# Substitutions in a minibinder against an archaeal NifU-domain protein

The target is an archaeal NIF system FeS cluster assembly NifU N-terminal domain-containing protein.

Target sequence: MSLDLYAEDLVANYEHPHNRKNMSDCDSSSHEYNTTCGDDITVYIKVKDGKISDISFDGSGCAISVGTASKLTDAIKGKSVSEIESLGFDFIVDLIGIDPGPARAKCATISLKALKHAVFIYEHKKPDSETERL

Starting binder sequence: SPETFEERKARNRRDIRRELIEEKGLSEEAADTIVQAMKDYGVFDMDQKGYELYAFIVGAMAGDPGDSEEAIIAFVRRFLKRLAEKRQ

Backbone model:
């Protein structure tokens, strides 16, 4: 997918976010916010057989945060919780097709950070240092 | 104190121009061309969240180290044109 098609897709996901809803019956959730963009994102997961069976996000944020959360929640349906633990910044760059740079890195990664925290909570594990650096 | 809409647009034009030159290394002429394309397609007239997404994307296109200034301008114009057409 070319850069302009990735960019167009990110805009579409901001304008029409997928999977944006509360999930009161989730197996785990985590709330993240950052002072850089003022973003406030919660991710909710359900897990079946060690894999994500349902996922949603809610909250408010800049367009990068919301657009990325929409694409992330689509991309990780059906992935194992162990796969999700290993995801990092490079996964987000591949997902949105754009390197956000240092000024936008926190906006681009906040939904992944929330997702990884939700997974660690589900597994009764402490987050690793890579997740805390997101 | 709150900025007016016209003040916000002027600030956004200045800020993206500065980014394109100082952070992305474009000539003043190329940066002015890109800012004019953004203006022509109504990017500065958007709400601030919409503007910030488009500015983020334009900045990313301009930061590609393998492309000439002419190629960067063409990518930006194509992106802006395609999204403007989807809004019609």
């Amino acid at each position: 997918m070319s850069l302009d098609l990735y960019a167009e897709d990110l805009v579409a996901n901001y304008e029409h976010p997928h999977n944006r809803k509360n999930m009161s019956d989730c197996d785990s959730s985590s709330h993240e916010y950052n002072t850089t963009c003022g973003d406030d994102i919660t991710v909710y997961i359900k897990v079946k057989d060690g894999k994500i069976s349902d996922i949603s996000f809610d909250g408010s944020g800049c367009a990068i945060s919301v657009g990325t959360a929409s694409k992330l929640t689509d991309a990780i349906k059906g992935k194992s919780v162990s796969e999700i633990e290993s995801l990092g910044f490079d996964f987000i760059v591949d997902l949105i097709g754009i390197d956000p740079g240092p000024a936008r890195a926190k906006c681009a990664t906040i939904s992944l950070k929330a997702l990884k925290h939700a997974v660690f909570i589900y597994e009764h594990k402490k987050p690793d240092s890579e997740t805390e650096r997101l | 104190s709150p900025e007016t809409f016209e003040e916000r647009k002027a600030r956004n034009r200045r800020d993206i121009r500065r980014e394109l030159i100082e952070e992305k290394g474009l000539s003043e002429e190329a940066a002015d061309t890109i800012v004019q394309a953004m203006k022509d397609y109504g990017v500065f007239d958007m709400d601030q969240k919409g503007y910030e997404l488009y500015a983020f994307i334009v900045g990313a296109m301009a930061g590609d180290p393998g492309d000439s200034e002419e190629a960067i301008i063409a990518f930006v114009r194509r992106f802006l044109k395609r999204l403007a057409e989807k809004r019609q």

None of these binders has been made or assayed, so all structures and binding effects are predictions.

## 1. F56D and A60G

Both substitutions fall in binder helix 3, where F56 rests against target I64, I98, P100 and R104, and A60 grazes I98. Benchmarked against the starting design, this mutant ranks far lower for predicted binding.

No reliable bound structure emerges. Placing a charged aspartate against a largely nonpolar patch is probably costly, but glycine may also loosen the helix. The starting design remains the current lead.

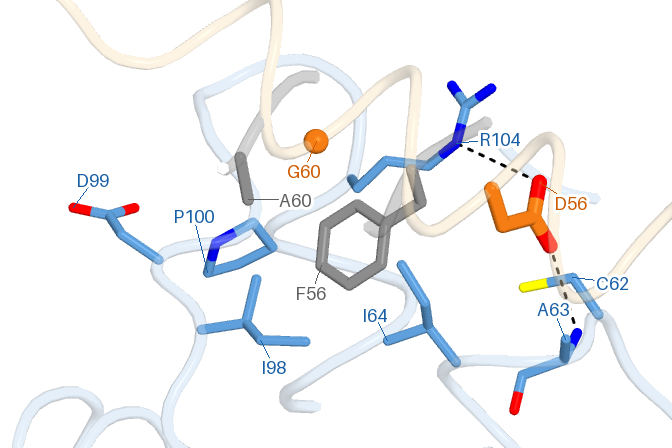
F56D and A60G, with old side chains in gray, new ones in orange and target residues, including I64, I98, P100 and R104, in blue. Only one of the repeated predictions is pictured each time, with dashes for its possible hydrogen bonds; the text follows the consensus of the predictions, so the two can differ.

## 2. F56I and R78E

Isoleucine replaces the binder's F56 ring on that same patch, while glutamate replaces R78 in helix 4, a salt-bridge partner of target D4. In the computational screen, the pair is predicted to weaken binding.

The binding geometry is uncertain. Glutamate could repel D4, and isoleucine could fit the patch poorly, but the two effects cannot be separated. Neither substitution is kept.

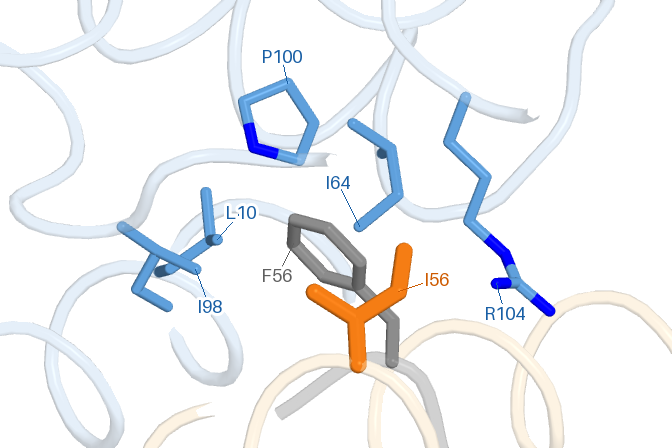
F56I beside target L10, I64, I98, P100 and R104.

## 3. I57M

Binder I57, in helix 3, lies against the small side chain of target A7. If I57M is introduced, binding is expected to weaken, so isoleucine stays.

This mutant cannot be placed on the target with confidence. One possibility is that methionine, although nonpolar, is too long and flexible for this spot.

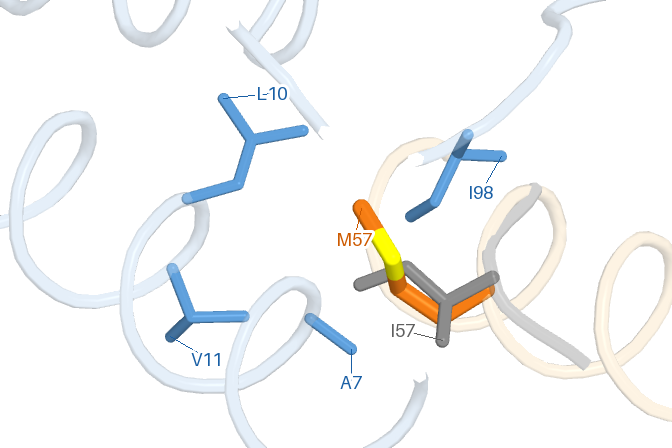
I57M near target A7, L10, V11 and I98.

## 4. F56L

Here binder F56, which covers target I64, I98, P100 and R104, changes alone. Set against the current lead, F56L ranks about equally for predicted binding and is not adopted.

Leucine reaches all four partners. Other contacts shift, with binder E52 gaining a salt bridge to target R104 and helix 4 losing some packing on target E8 and V11. An aromatic ring appears dispensable if a suitably shaped nonpolar group covers the patch.

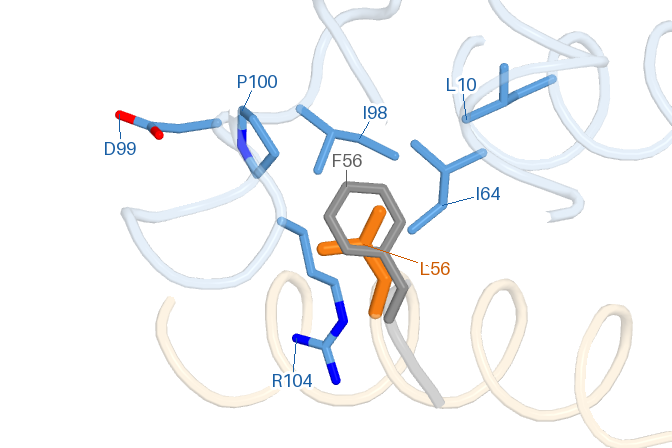
F56L with target I64, I98, P100 and R104.

## 5. G50T

Binder G50, in helix 3, makes only glancing contact with target Y14. The screen predicts that G50T strengthens binding, and this mutant becomes the current lead.

Threonine also just brushes Y14, so the contacts do not explain the gain. Replacing a flexible glycine may steady the helix.

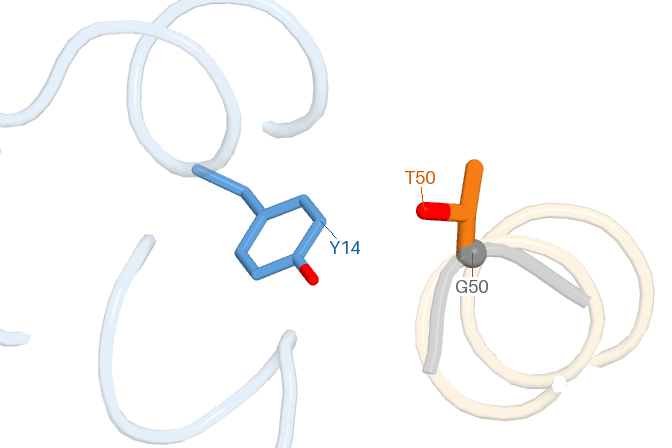
G50T next to target Y14.

## 6. T50Y

The binder's new T50, at the edge of target Y14, gives way to a much larger tyrosine. With T50Y in place, binding is expected to weaken, so threonine is retained.

Tyrosine lies against target Y14 and E15, and other contacts appear, including a salt bridge from binder E19 to target R104. However, binder K49 loses its hydrogen bond to the target G61 backbone, and binder F79 leaves target V11. The bulky ring may shift how the binder sits, so added contacts need not mean a better fit.

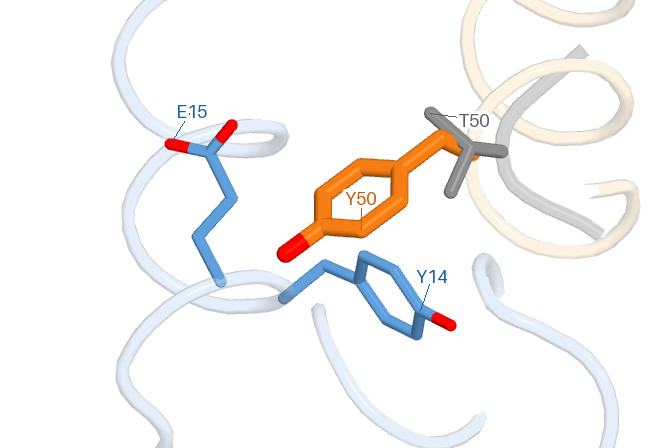
T50Y beside target Y14 and E15.

## 7. I57L

Binder I57, which contacts target A7, is exchanged for its isomer leucine. Compared with the current lead, the mutant ranks higher for predicted binding, and I57L is carried forward.

Leucine still meets A7, and binder F79 gains contact with target E8. Since the size is unchanged and methionine fares worse, shape probably matters. Leucine branches farther from the backbone than isoleucine, which also suits a helix.

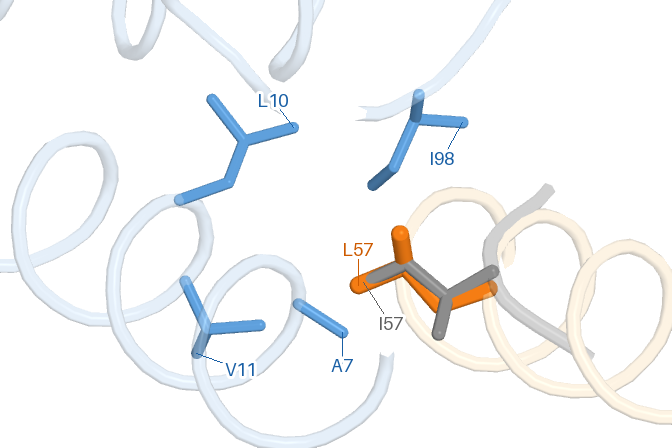
I57L among target A7, L10, V11 and I98.

## 8. Y54A

Binder Y54, in helix 3, leans on target V11, and alanine removes its ring. In the screen, Y54A is predicted to weaken binding greatly, and it is set aside.

A54 has no lasting contact with the target. Binder L83 also loses target E8, although binder L57 picks up target I98. The tyrosine probably provides nonpolar cover for V11 that a methyl group cannot.

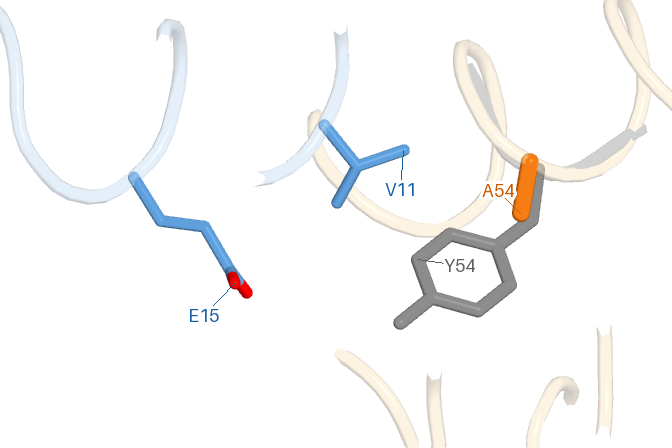
Y54A with target V11 and E15.

## 9. L83M

Binder L83, in helix 4, sits against target E8 and V11. If L83M is introduced, binding is expected to improve, making this mutant the current lead.

Methionine keeps both partners, while binder F79 loses its contact with E8. The contacts offer no clear explanation, but an unbranched side chain may settle more easily over this surface.

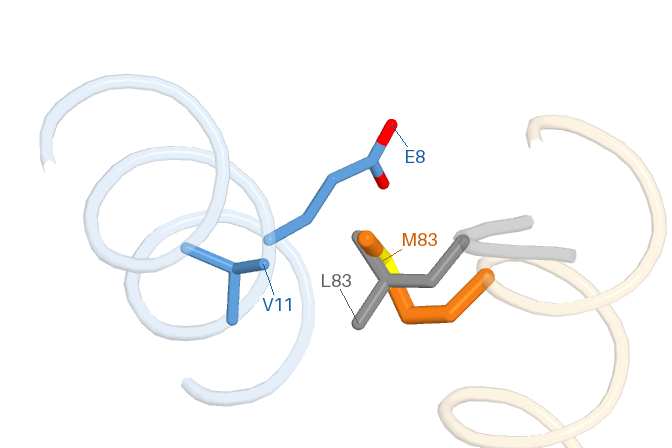
L83M beside target E8 and V11.

## 10. D64Q and F75M

Binder D64 lies in a loop with no stable target contact, while F75, in helix 4, rests on target D4. Benchmarked against the current lead, the double mutant ranks higher for predicted binding, and both substitutions are kept.

Q64 now reaches target L3, and M75 stays on D4. Binder F79 regains target E8, while binder L53 loses target L10. The new loop contact, the removal of a negative charge near an acidic target helix, or a more pliable neighbor for D4 could each help. Neither substitution can be credited alone.

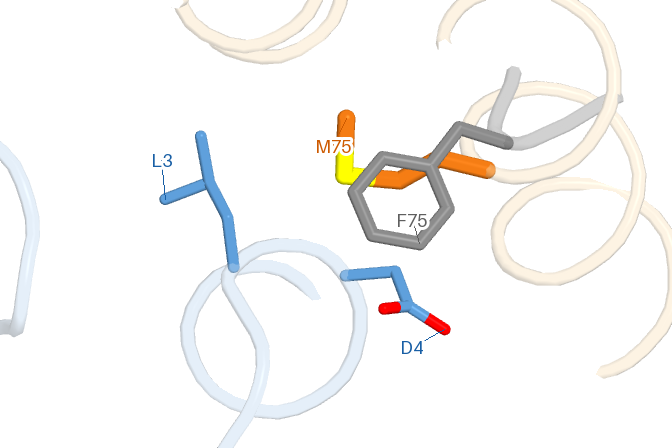
F75M near target L3 and D4.

## 11. K86A

Binder K86, in helix 4, forms a salt bridge with target E8. The screen predicts that K86A leaves binding about the same, and the current lead stands.

Alanine loses the bridge and makes no consistent contact in its place. This ion pair may add little because it lies near the binder's end, where water probably competes for both charges.

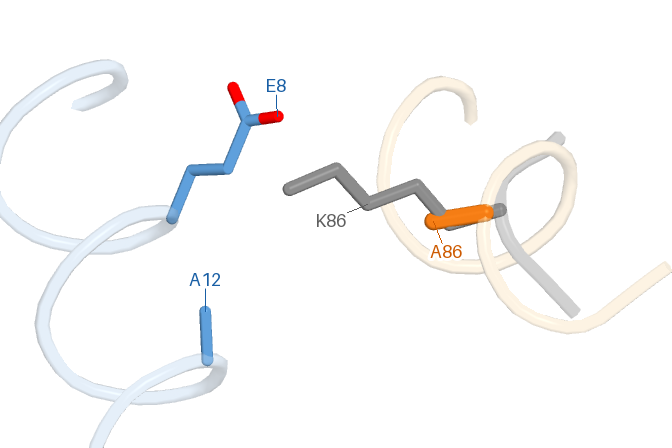
K86A with target E8 and A12.

## 12. F56V and M83K

Binder F56 spans target I64, I98, P100 and R104, and binder M83 lies over target E8 and V11. With F56V and M83K together, binding is expected to weaken sharply, so neither is kept.

Valine retains I64 and R104 but loses I98 and P100, although binder L57 now touches I98. Lysine keeps methionine's partners and adds a salt bridge to target E15. Incomplete cover of the nonpolar patch is a plausible cause, though a charge beside V11 may also be costly.

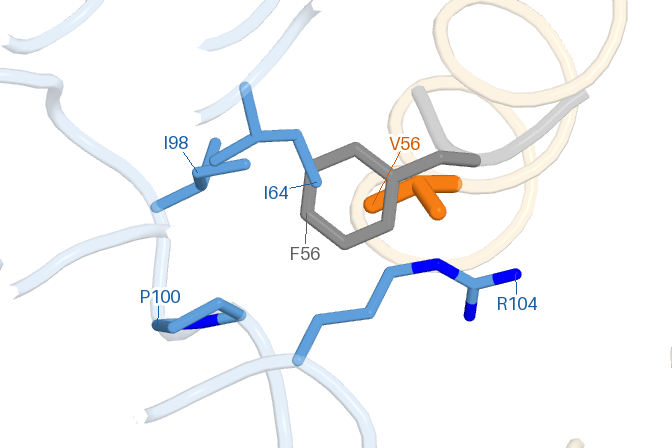
F56V beside target I64, I98, P100 and R104.

## 13. Y54W

Binder Y54, the ring against target V11, is enlarged to tryptophan. Relative to the current lead, this mutant ranks lower for predicted binding, and tyrosine stays.

Tryptophan still touches V11, so the contacts leave the loss unexplained. Taken with Y54A, the result suggests a site suited to tyrosine's size and shape.

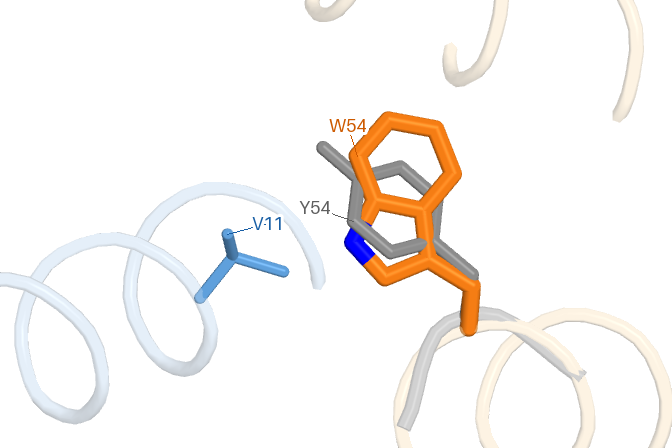
Y54W next to target V11.

## 14. L57S

Binder L57, which meets target A7, becomes a small, polar serine. In the computational screen, L57S is predicted to weaken binding, so leucine is retained.

Serine only skims target A7 and V11. Binder L53 regains target L10 and binder R87 forms a salt bridge with target E15, but these apparently cannot make up for the lost nonpolar packing.

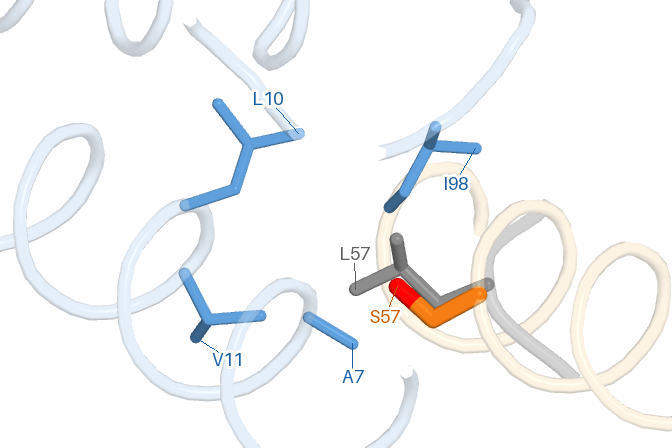
L57S near target A7, L10, V11 and I98.

## 15. M75Q

Binder M75 lies against target D4, and glutamine is a polar replacement of similar length. If M75Q is introduced, binding is expected to stay about the same, and methionine remains.

Glutamine preserves the contact and adds a hydrogen bond to D4. That bond may only repay the cost of stripping water from the polar groups.

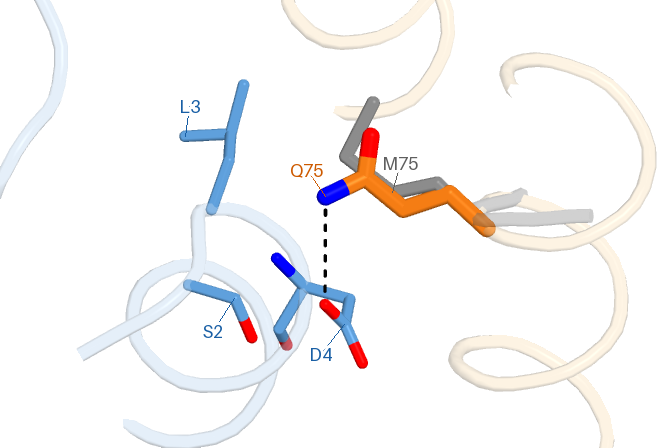
M75Q with target S2, L3 and D4.

## 16. K49N

Binder K49, in helix 3, forms a hydrogen bond with the backbone of target G61. Against the current lead, K49N ranks about equally for predicted binding and is not carried forward.

The shorter asparagine loses that bond and only grazes target Y14 and A63. The bond therefore seems to contribute little, perhaps because holding a flexible lysine still has its own cost.

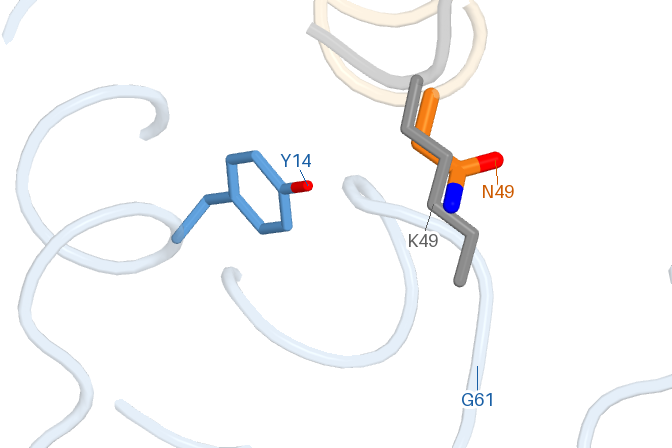
K49N beside target Y14 and G61.

## 17. F56W and A60V

Two binder side chains grow: F56, on target I64, I98, P100 and R104, and A60, which lightly touches target L3 and I98. The screen predicts essentially unchanged binding, and the current lead stays.

Tryptophan keeps all four partners, and valine sits more firmly against L3 and I98. Binder M75 and R82 also reach target L3 and L5, respectively. The patch may already be adequately covered, although opposing effects of the two substitutions could cancel.

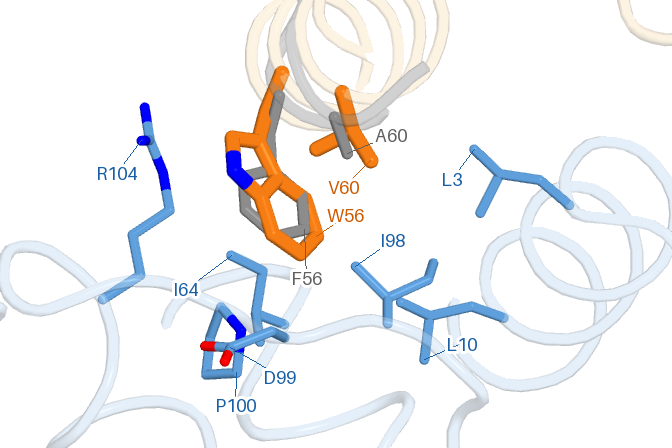
F56W and A60V with target L3, I64, I98, P100 and R104.

## 18. Q64K

Binder Q64 contacts target L3 from the loop. With Q64K introduced, binding is expected to remain much the same, so glutamine is kept.

Lysine also rests on L3. The contact probably relies on the methylene groups both side chains offer, with no evident benefit from a positive charge.

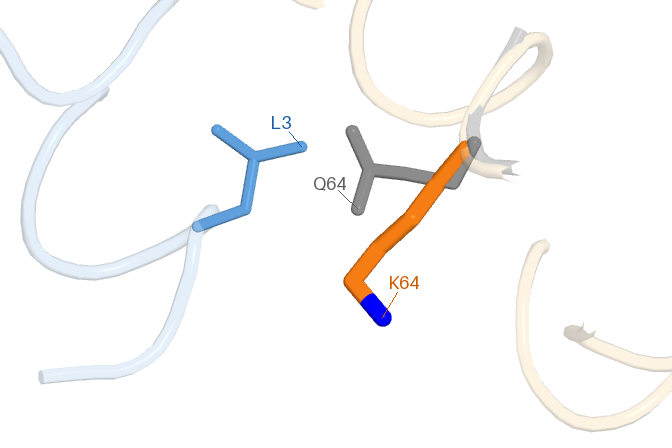
Q64K next to target L3.

## 19. M83Q

Binder M83, over target E8 and V11, becomes glutamine. Benchmarked against the current lead, the mutant ranks about equally for predicted binding and does not replace it.

Glutamine keeps V11 but loses E8, while binder L53 regains target L10. Since glutamine matches methionine and methionine outranks leucine, an unbranched shape may matter more here than hydrophobicity.

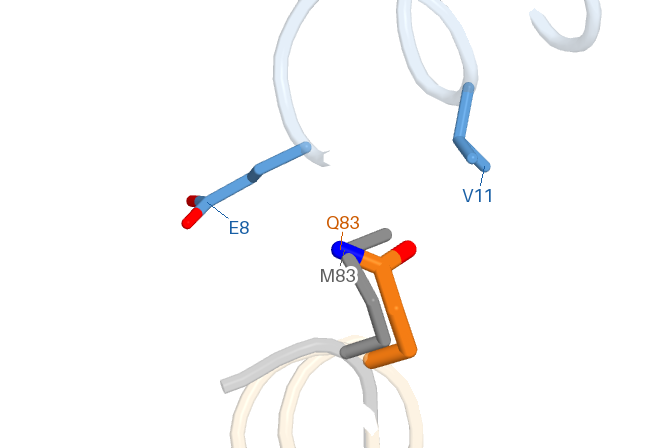
M83Q beside target E8 and V11.

## The best design and what this target wants

The best design is mutant 10, which carries G50T, I57L, D64Q, F75M and L83M. It ranks far above the start for predicted binding, and its interface is modelled with confidence.

Final binder sequence: SPETFEERKARNRRDIRRELIEEKGLSEEAADTIVQAMKDYGVFDMDQKTYELYAFLVGAMAGQPGDSEEAIIAMVRRFLKRMAEKRQ

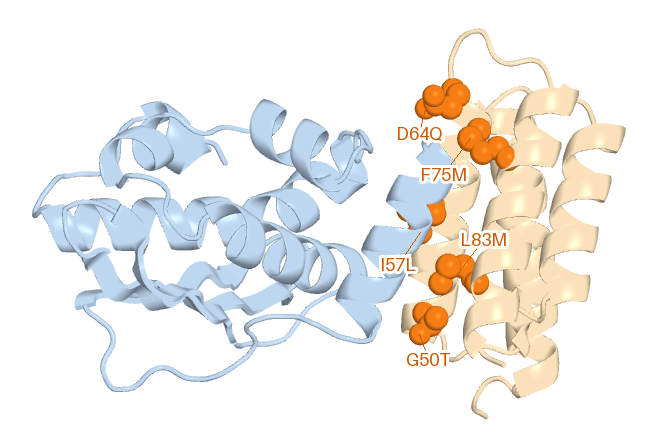
The whole final complex, with the target in pale blue, the binder in pale orange and side chains that differ from the start as orange spheres.

The predictions favor well-fitted nonpolar side chains along binder helix 3. Position 56 should cover target I64, I98, P100 and R104, as phenylalanine and leucine do about equally well. Tyrosine is preferred at 54 against target V11, leucine at 57 against target A7, and threonine at 50 beside target Y14. Binder L53, M61 and, in helix 4, F79 complete the modelled packing, though no mutant probes them.

Beyond helix 3, the predictions favor flexible, unbranched side chains: methionine or glutamine at 83 and 75, and glutamine or lysine at 64, with the gain at 64 and 75 seen only jointly. Binder R78 and R82 pair with target D4, but their individual worth is untested. The polar contacts of binder K49 and K86 each appear dispensable.

The predictions disfavor glycine or tyrosine at 50, alanine or tryptophan at 54, and serine or methionine at 57. Aspartate, valine and isoleucine at 56 are also suspect, as are the accompanying G60, K83 and E78 in the binder, although all of these appear only in double mutants.